The starting design is a 65-residue minibinder directed at a PEP-CTERM sorting domain-containing protein from unclassified Synechococcales.

Target: MISSGEFTETFVTSARVGGRSTYELGVLNPQNHLLPDRQAQFAWVSGQVVNFSLEYDGSVVKYSVGNQLLSTTTFSGRATDLFIRTRAANQSSIRLGNLMLTDATGALSIANTGSAGSDDSDIDYVRLQGLTGPFTITGSSVMSWTGTAPTQSALIYQFKVGTSTAVPEPASLAAIALIGAAGLNLRRRSL

Starting binder: MKLLEEFYAKTSSKEVLIELFKEDDEYILEVYIRDKDTGKVRIITFITNSEKRMRKAAKEVLELI

In silico complex, binder last:
Amino acid sequence: MISSGEFTETFVTSARVGGRSTYELGVLNPQNHLLPDRQAQFAWVSGQVVNFSLEYDGSVVKYSVGNQLLSTTTFSGRATDLFIRTRAANQSSIRLGNLMLTDATGALSIANTGSAGSDDSDIDYVRLQGLTGPFTITGSSVMSWTGTAPTQSALIYQFKVGTSTAVPEPASLAAIALIGAAGLNLRRRSL
Amino acid sequence: MKLLEEFYAKTSSKEVLIELFKEDDEYILEVYIRDKDTGKVRIITFITNSEKRMRKAAKEVLELI
């Protein structure tokens, strides 16, 4: 986590390989990932492109992966941050592409992300800040592995939605002028 | 956190600042995107243990603007 102790999760979505005895897709209470609020199975095929979407309006979570839809009203409240977490281990990879965040101010294309593991796990994060209202994030996922399919959370992507007070500071004072103080909750470098 | 490199770009509608950092064993890409029409700024942060993946993400950000 970039800022320890500064992020409070409202809900988490998960998509993972090898959860047949539990779940492959979930909308989770951050306090208990073992008992999902909503869950489903998903038949992952190595190398297959699977589209996903996550929509949250402050009261309703809608999470689609392929033809599966998980919808719940269990979680509510303002969200300021979205983390995209990927993990891959055991000769596997997860790639997220065609990422687009859409909200009241329009659409924002996000660079591809993902993880690729071998004997050790690989974990990557993308953090999106400044959420102020309803949003949708869409994209495509590719889960790939060789040999036996990974299990549990060894090959997974998650969306963690919540609130944070920590804000990155630009390294350059000229860049701060570019960004403008009125439009951001930005902390300056110490003087 | 150590600044490695910084890029600035703009289009007709957006200004973009990209900063590449290293902190301990992590590589961090911070992207600031300002909408010229509204003045609103979005912040996107990528965190990886691979300088190669960080730099690939930075190139892709530049291609997307």
């Amino acid at each position: 986590m970039i800022s320890s102790g500064e992020f409070t999760e409202t809900f988490v979505t998960s998509a993972r390989v090898g959860g047949r005895s539990t779940y492959e897709l979930g909308v989770l209470n951050p306090q208990n990932h073992l008992l999902p609020d909503r869950q489903a199975q998903f038949a992952w095929v190595s190398g297959q492109v699977v589209n996903f979407s996550l929509e949250y309006d402050g009261s309703v979570v809608k999470y689609s992966v392929g033809n599966q839809l998980l919808s719940t009203t269990t979680f509510s409240g303002r969200a300021t941050d979205l983390f995209i977490r990927t993990r891959a281990a055991n000769q596997s990879s997860i790639r997220l592409g065609n990422l687009m965040l859409t909200d009241a101010t329009g659409a924002l294309s996000i660079a591809n992300t993902g993880s690729a593991g071998s004997d050790d796990s690989d974990i990557d994060y993308v953090r999106l800040q400044g959420l102020t209202g309803p949003f949708t994030i869409t994209g495509s996922s590719v889960m790939s592995w060789t040999g036996t399919a990974p299990t549990q959370s060894a090959l997974i992507y998650q969306f963690k939605v919540g609130t944070s007070t920590a804000v990155p500071e630009p390294a350059s004072l000229a860049a701060i002028a570019l960004i403008g103080a009125a439009g951001l909750n930005l902390r300056r470098r110490s003087l | 956190m150590k600044l490695l490199e910084e890029f600035y770009a703009k289009t007709s509608s957006k200004e973009v600042l990209i900063e590449l950092f290293k902190e301990d064993d992590e590589y961090i890409l911070e992207v600031y995107i300002r909408d010229k029409d509204t003045g609103k700024v979005r912040i996107i942060t990528f965190i990886t243990n691979s300088e190669k993946r960080m730099r690939k993400a930075a190139k892709e950000v530049l291609e997307l603007i």

Every structure and outcome here is computed, with no experimental confirmation.

The binder's fourth strand pairs with a target strand, its Ile43, Thr45 and Ile47 making backbone hydrogen bonds to target Gln129, Arg127 and Tyr125. From the binder's helix, Arg53 forms salt bridges with target Asp122 and Asp124, while Glu60 and Leu64 rest on the target's 109–112 stretch. The binder's sheet also meets the target's tail around Pro168 and Ala171.

Is the N49H mutant predicted to bind better or worse than the starting design?

Result: Better, so it becomes the best design so far. Binder Asn49, in a loop, only grazes target Asp122. Histidine grazes Ile123 as well, and the binder shifts position. Such light contacts do not explain the gain.

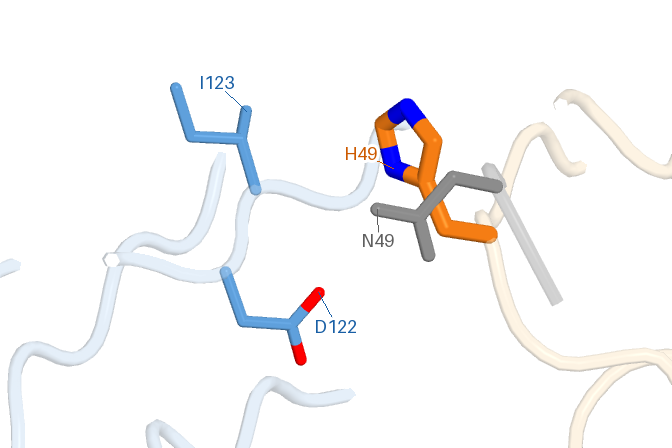
N49H beside target Asp122 and Ile123, with the old side chain gray, the new one orange and target residues blue. In every panel, a dashed line is a polar contact in that particular model; a bond that most other predictions lack is treated as absent in the text.

Which way does predicted binding move with R34M, F46Q and E60L?

Result: Sharply downward, and the mutant has no reliable placement on the target. Before mutation, binder Arg34 lies against target Ile176, Phe46 covers target Ile110, Ala111 and Val126, and Glu60 hydrogen-bonds to the target's Asn112 backbone. Glutamine probably suits that greasy patch poorly, and leucine's side chain cannot hydrogen-bond, but the three effects cannot be separated.

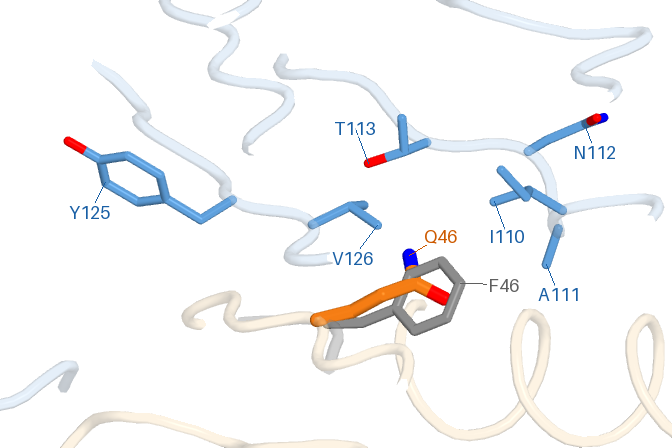
F46Q with target Ile110 to Thr113, Tyr125 and Val126.

Would modelled binding suffer from E5T, Y8H and I44V?

Result: No, it holds steady, and the mutations are not kept. The binder's first strand loses its contacts with target Arg188 and Ile179. On the pairing strand, Val44 only brushes the hydrophobic patch where isoleucine meets target Leu108 and Leu128. The binder shifts, and new contacts from its Glu19 and Arg53 may compensate.

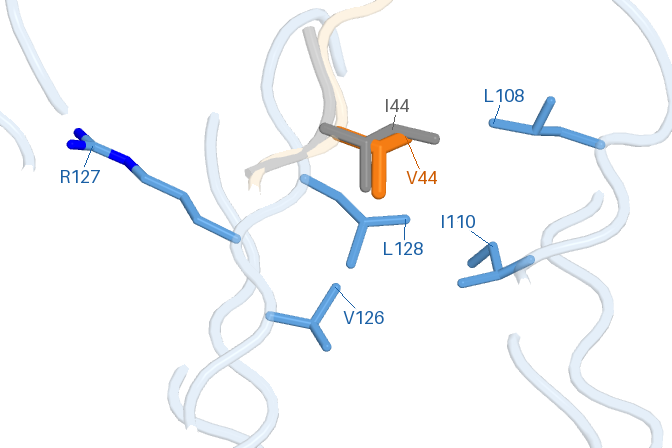
I44V with target Leu108, Ile110 and Val126 to Leu128.

What is predicted for complex formation with E30F, R34Y and E60Q?

Result: It is favoured, and all three are carried forward. On the binder's third strand, Phe30 meets target Met1, where glutamate only skims Glu169, and Tyr34 gives up arginine's contact with target Ile176. Binder Gln60 keeps the hydrogen bond to the target's Asn112 backbone and adds another to that residue. An amide can both donate and accept, which plausibly suits an asparagine partner, though no one mutation can be credited.

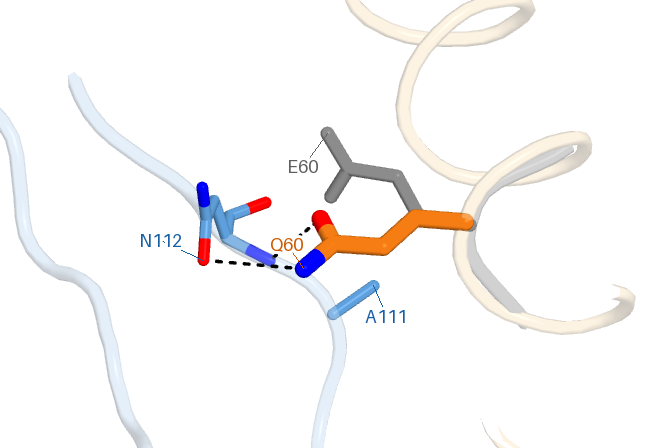
E60Q with target Ala111 and Asn112.

With Y8F, I43V, F46Y and R53K, is predicted binding stronger or weaker?

Result: Neither, so the best design so far stands. Binder Phe8 trades one set of tail contacts for another. Val43 keeps its backbone bond to target Gln129 but loses the packing against it. Binder Tyr46 still covers the hydrophobic patch and adds a hydrogen bond to the target's Ala111 backbone. Lys53 preserves both salt bridges and bonds to the backbone of target Gly114. These conservative mutations largely preserve the existing chemistry.

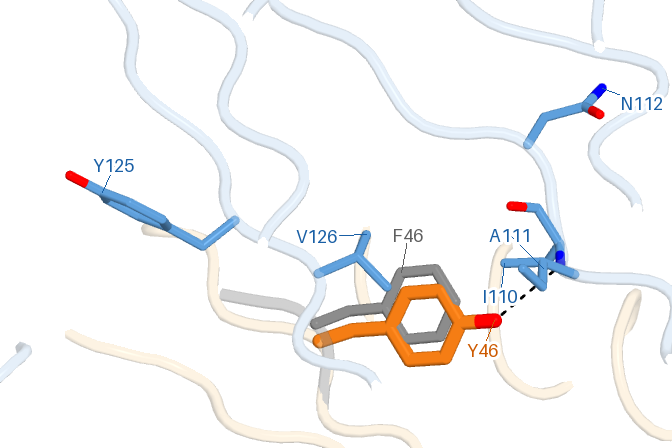
F46Y with target Ile110 to Asn112, Tyr125 and Val126.

Should someone ordering K40Y expect better or worse binding than from the best design so far?

Result: About the same is predicted, and Lys40 stays. This binder residue, early in the pairing strand, hardly reaches target Thr105. Tyrosine settles against it, but the added contact seems to count for little.

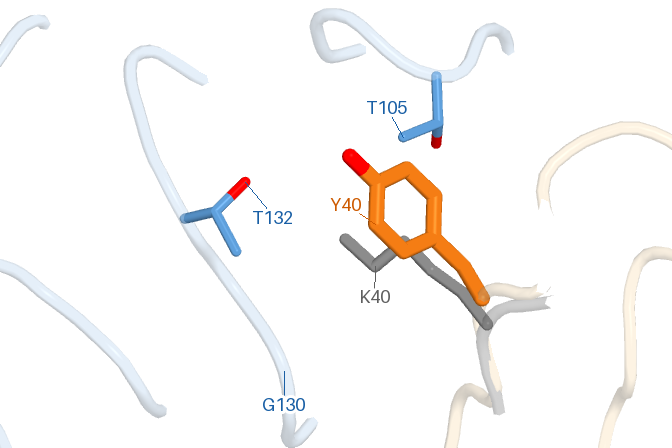
K40Y with target Thr105, Gly130 and Thr132.

In which direction do E6R, E15R and Q60I take computed binding?

Result: Far downward. Binder positions 6 and 15 have only glancing contacts, with target Arg188 and Gly180, and the first disappears. Ile60 still meets target Ala111 but loses both hydrogen bonds to Asn112. Like the earlier leucine mutant, this suggests that position 60 needs a polar tip, although the two charge reversals may contribute.

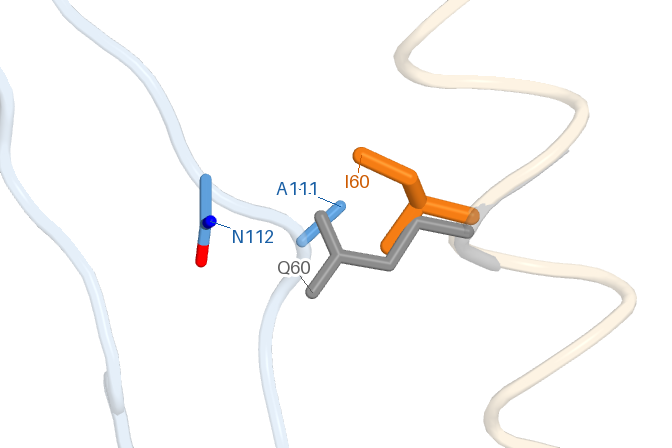
Q60I with target Ala111 and Asn112.

If T48S is made, is binding expected to suffer?

Result: No, it is predicted to hold, and threonine is retained. At the end of the binder's pairing strand, either residue hydrogen-bonds to target Asp124. Serine keeps the hydroxyl, so threonine's methyl group appears dispensable.

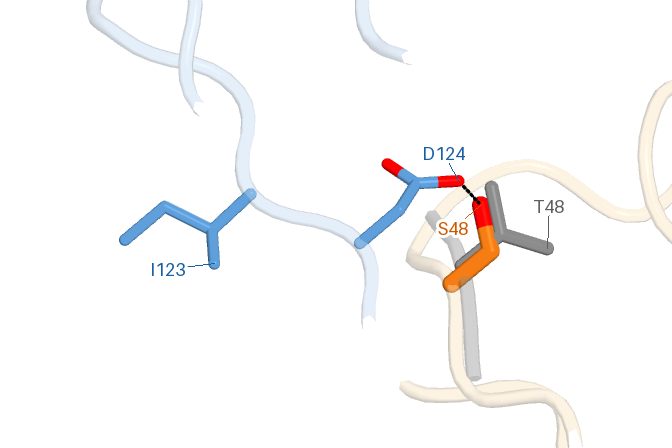
T48S with target Ile123 and Asp124.

How are E15Y, R42A, I44T and R53Q predicted to affect complex formation?

Result: It is strongly disfavoured, with no dependable bound arrangement. Binder Glu15 has little contact to lose, but Arg42 engages target Asp103, Thr105 and Leu108, which alanine is too short to do. Thr44 brings a hydroxyl to a hydrophobic patch, and Gln53 lacks the charge that pairs with target Asp122 and Asp124. Any of these could contribute.

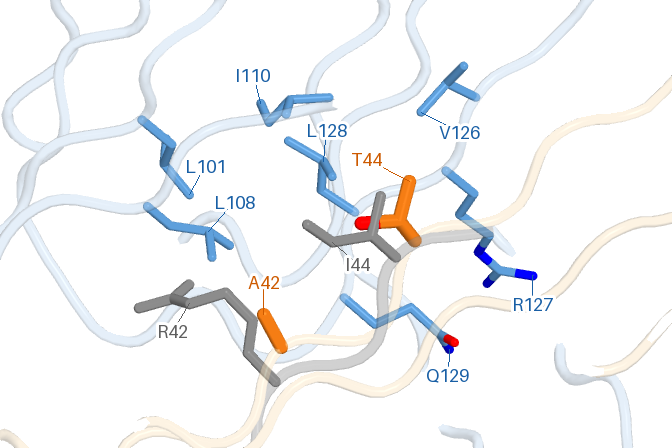
R42A and I44T with target Leu101, Leu108, Ile110 and Val126 to Gln129.

Stronger or weaker: which describes predicted binding with L17Y, Y32W, I44L and F46Y?

Result: Neither, and none is kept. Binder Tyr17 moves from leucine's partner, target Ile179, to Pro170, Ser172 and Ala175, while Trp32 gains contacts with Pro168, Pro170 and Ile179. Binder Leu44 sits more closely on target Ile110 and Leu128, and Tyr46 again bonds to the Ala111 backbone. Packing lost at binder positions 28, 43 and 64 may offset these additions.

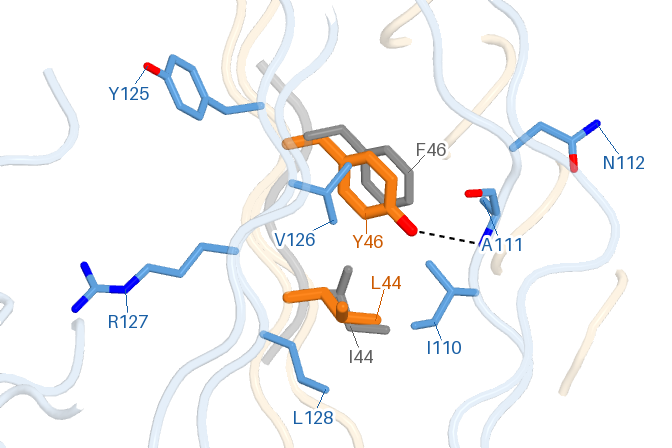
F46Y and I44L with target Ile110 to Asn112 and Tyr125 to Leu128.

Is a mutant carrying D35N, R42L, I43V and R53K expected to bind better or worse than the best design so far?

Result: Better in the prediction, and all four are carried forward. Binder Asn35 now brushes target Thr105, and nearby Thr38 settles against it. Leu42 abandons arginine's contacts, including the salt bridge to target Asp103, and rests on Gly130, so that bridge is evidently not essential. Val43 and Lys53 behave as before. Since those two appeared in an earlier neutral mutant, positions 35 and 42 are tempting explanations, but neither is isolated.

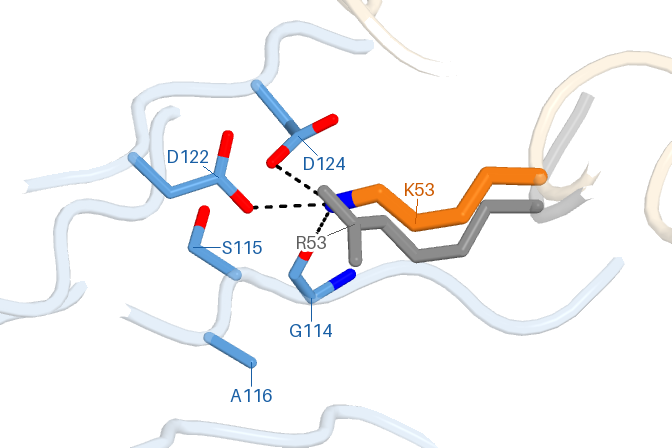
R53K with target Gly114 to Ala116, Asp122 and Asp124.

Where does A57W move predicted binding?

Result: Downward. On the binder's helix, Ala57 just reaches target Ala111. Tryptophan lies against target Thr113 and Asp124 and bonds to the Asn112 backbone, but binder Gln60 loses its packing and one hydrogen bond with Asn112. The bulky ring appears to disrupt more than it supplies.

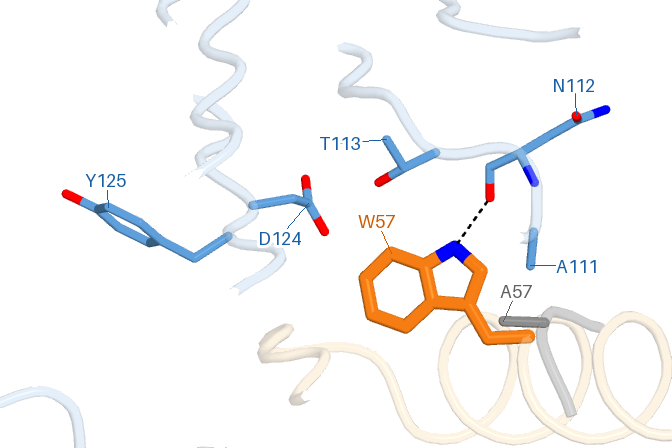
A57W with target Ala111 to Thr113, Asp124 and Tyr125.

Would F30Y, G39K, I44D and T48V harm modelled binding?

Result: Yes, severely, and the complex cannot be modelled with confidence. Beforehand, binder Phe30 rests on target Pro168 and Gly39 has no lasting contact. Asp44 would put a charge against target Leu128, and Val48 lacks the hydroxyl that bonds to target Asp124. These two are the likeliest causes, though neither is tested alone.

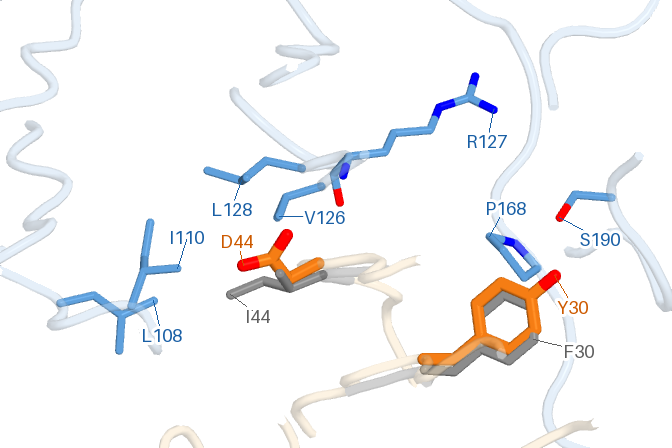
I44D and F30Y, laid onto the earlier design's pose, with target Leu108, Ile110, Val126 to Leu128, Pro168 and Ser190.

What does the prediction say about complex formation with L42M?

Result: It is essentially unaffected, and leucine stays. At binder position 42, methionine extends the contact from target Gly130 to Leu128 and Gln129. Either sizeable nonpolar side chain seems adequate.

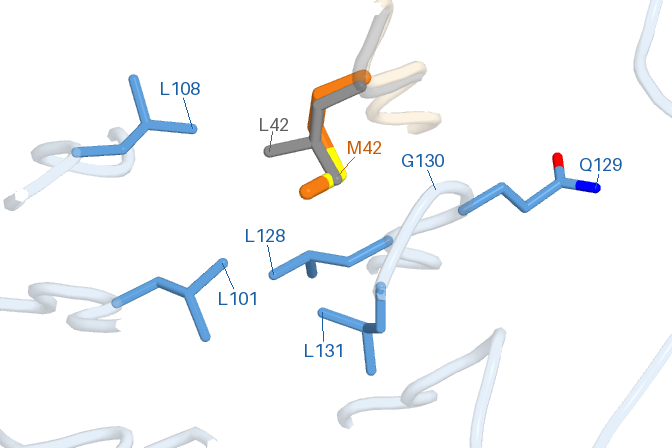
L42M with target Leu101, Leu108 and Leu128 to Leu131.

Do M1K, E19D, I47V and L64M make predicted binding stronger or weaker?

Result: Much weaker. Binder position 1 makes no lasting contact either way. Val47 keeps its backbone bond to target Tyr125, and Met64 adds Ala111 to leucine's partners, Ser109 and Ile110. The clearest loss is at binder position 19, where the shorter aspartate keeps its bond to the target's Ala171 backbone but loses the one to Ser172 and the packing on Pro170 and Ala171. Reach may matter here, though the contacts do not fully explain so large a drop.

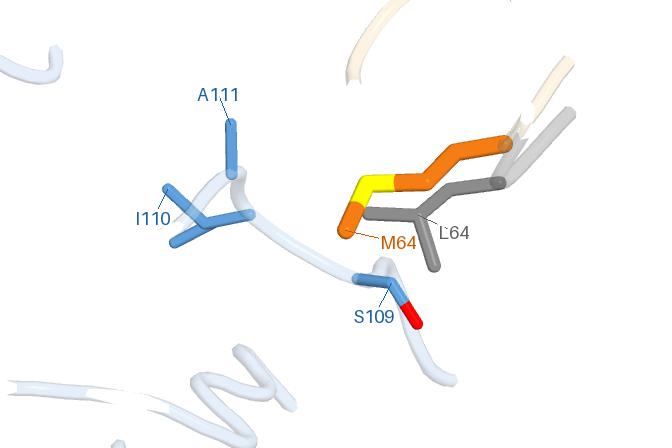
L64M with target Ser109 to Ala111.

The best design overall carries E30F, R34Y, D35N, R42L, I43V, N49H, R53K and E60Q. It is predicted to bind far better than the starting design, with a confidently modelled interface.

Final binder: MKLLEEFYAKTSSKEVLIELFKEDDEYILFVYIYNKDTGKVLVITFITHSEKKMRKAAKQVLELI

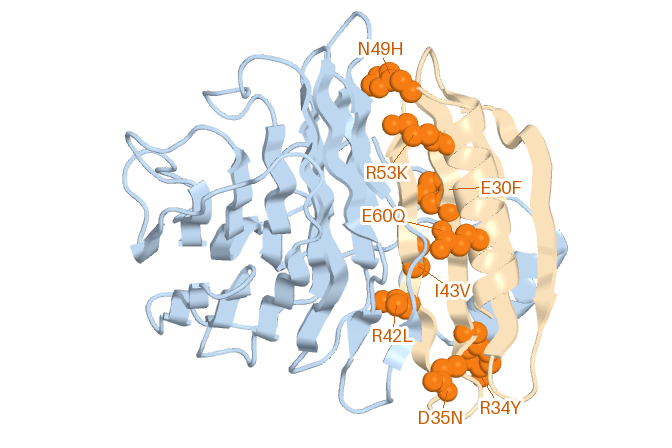
The final complex, with the target pale blue, the binder pale orange and side chains that differ from the start as orange spheres.

The predictions favor a binder whose positions 43, 45 and 47 pair through the backbone with target Gln129, Arg127 and Tyr125. Along that strand, they favor a sizeable side chain at 42, an aliphatic one at 44 for target Leu128, an aromatic ring at 46 for Ala111 and Val126, and a hydroxyl at 48 for Asp124. On the helix, they favor a positive charge at 53 for target Asp122 and Asp124, a small residue at 57, glutamine at 60 for Asn112, and a hydrophobic residue at 64. Binder Glu19 and Phe30 hold the target's 168–172 loop, and histidine is preferred to asparagine at 49.

The predictions argue against bulk at 57 and, less firmly because the mutations come in groups, against polar replacements at 44, glutamine at 46 or 53, nonpolar residues at 48 or 60, and shortening 19 or cutting 42 back to alanine. Extra contacts alone often bring no predicted gain.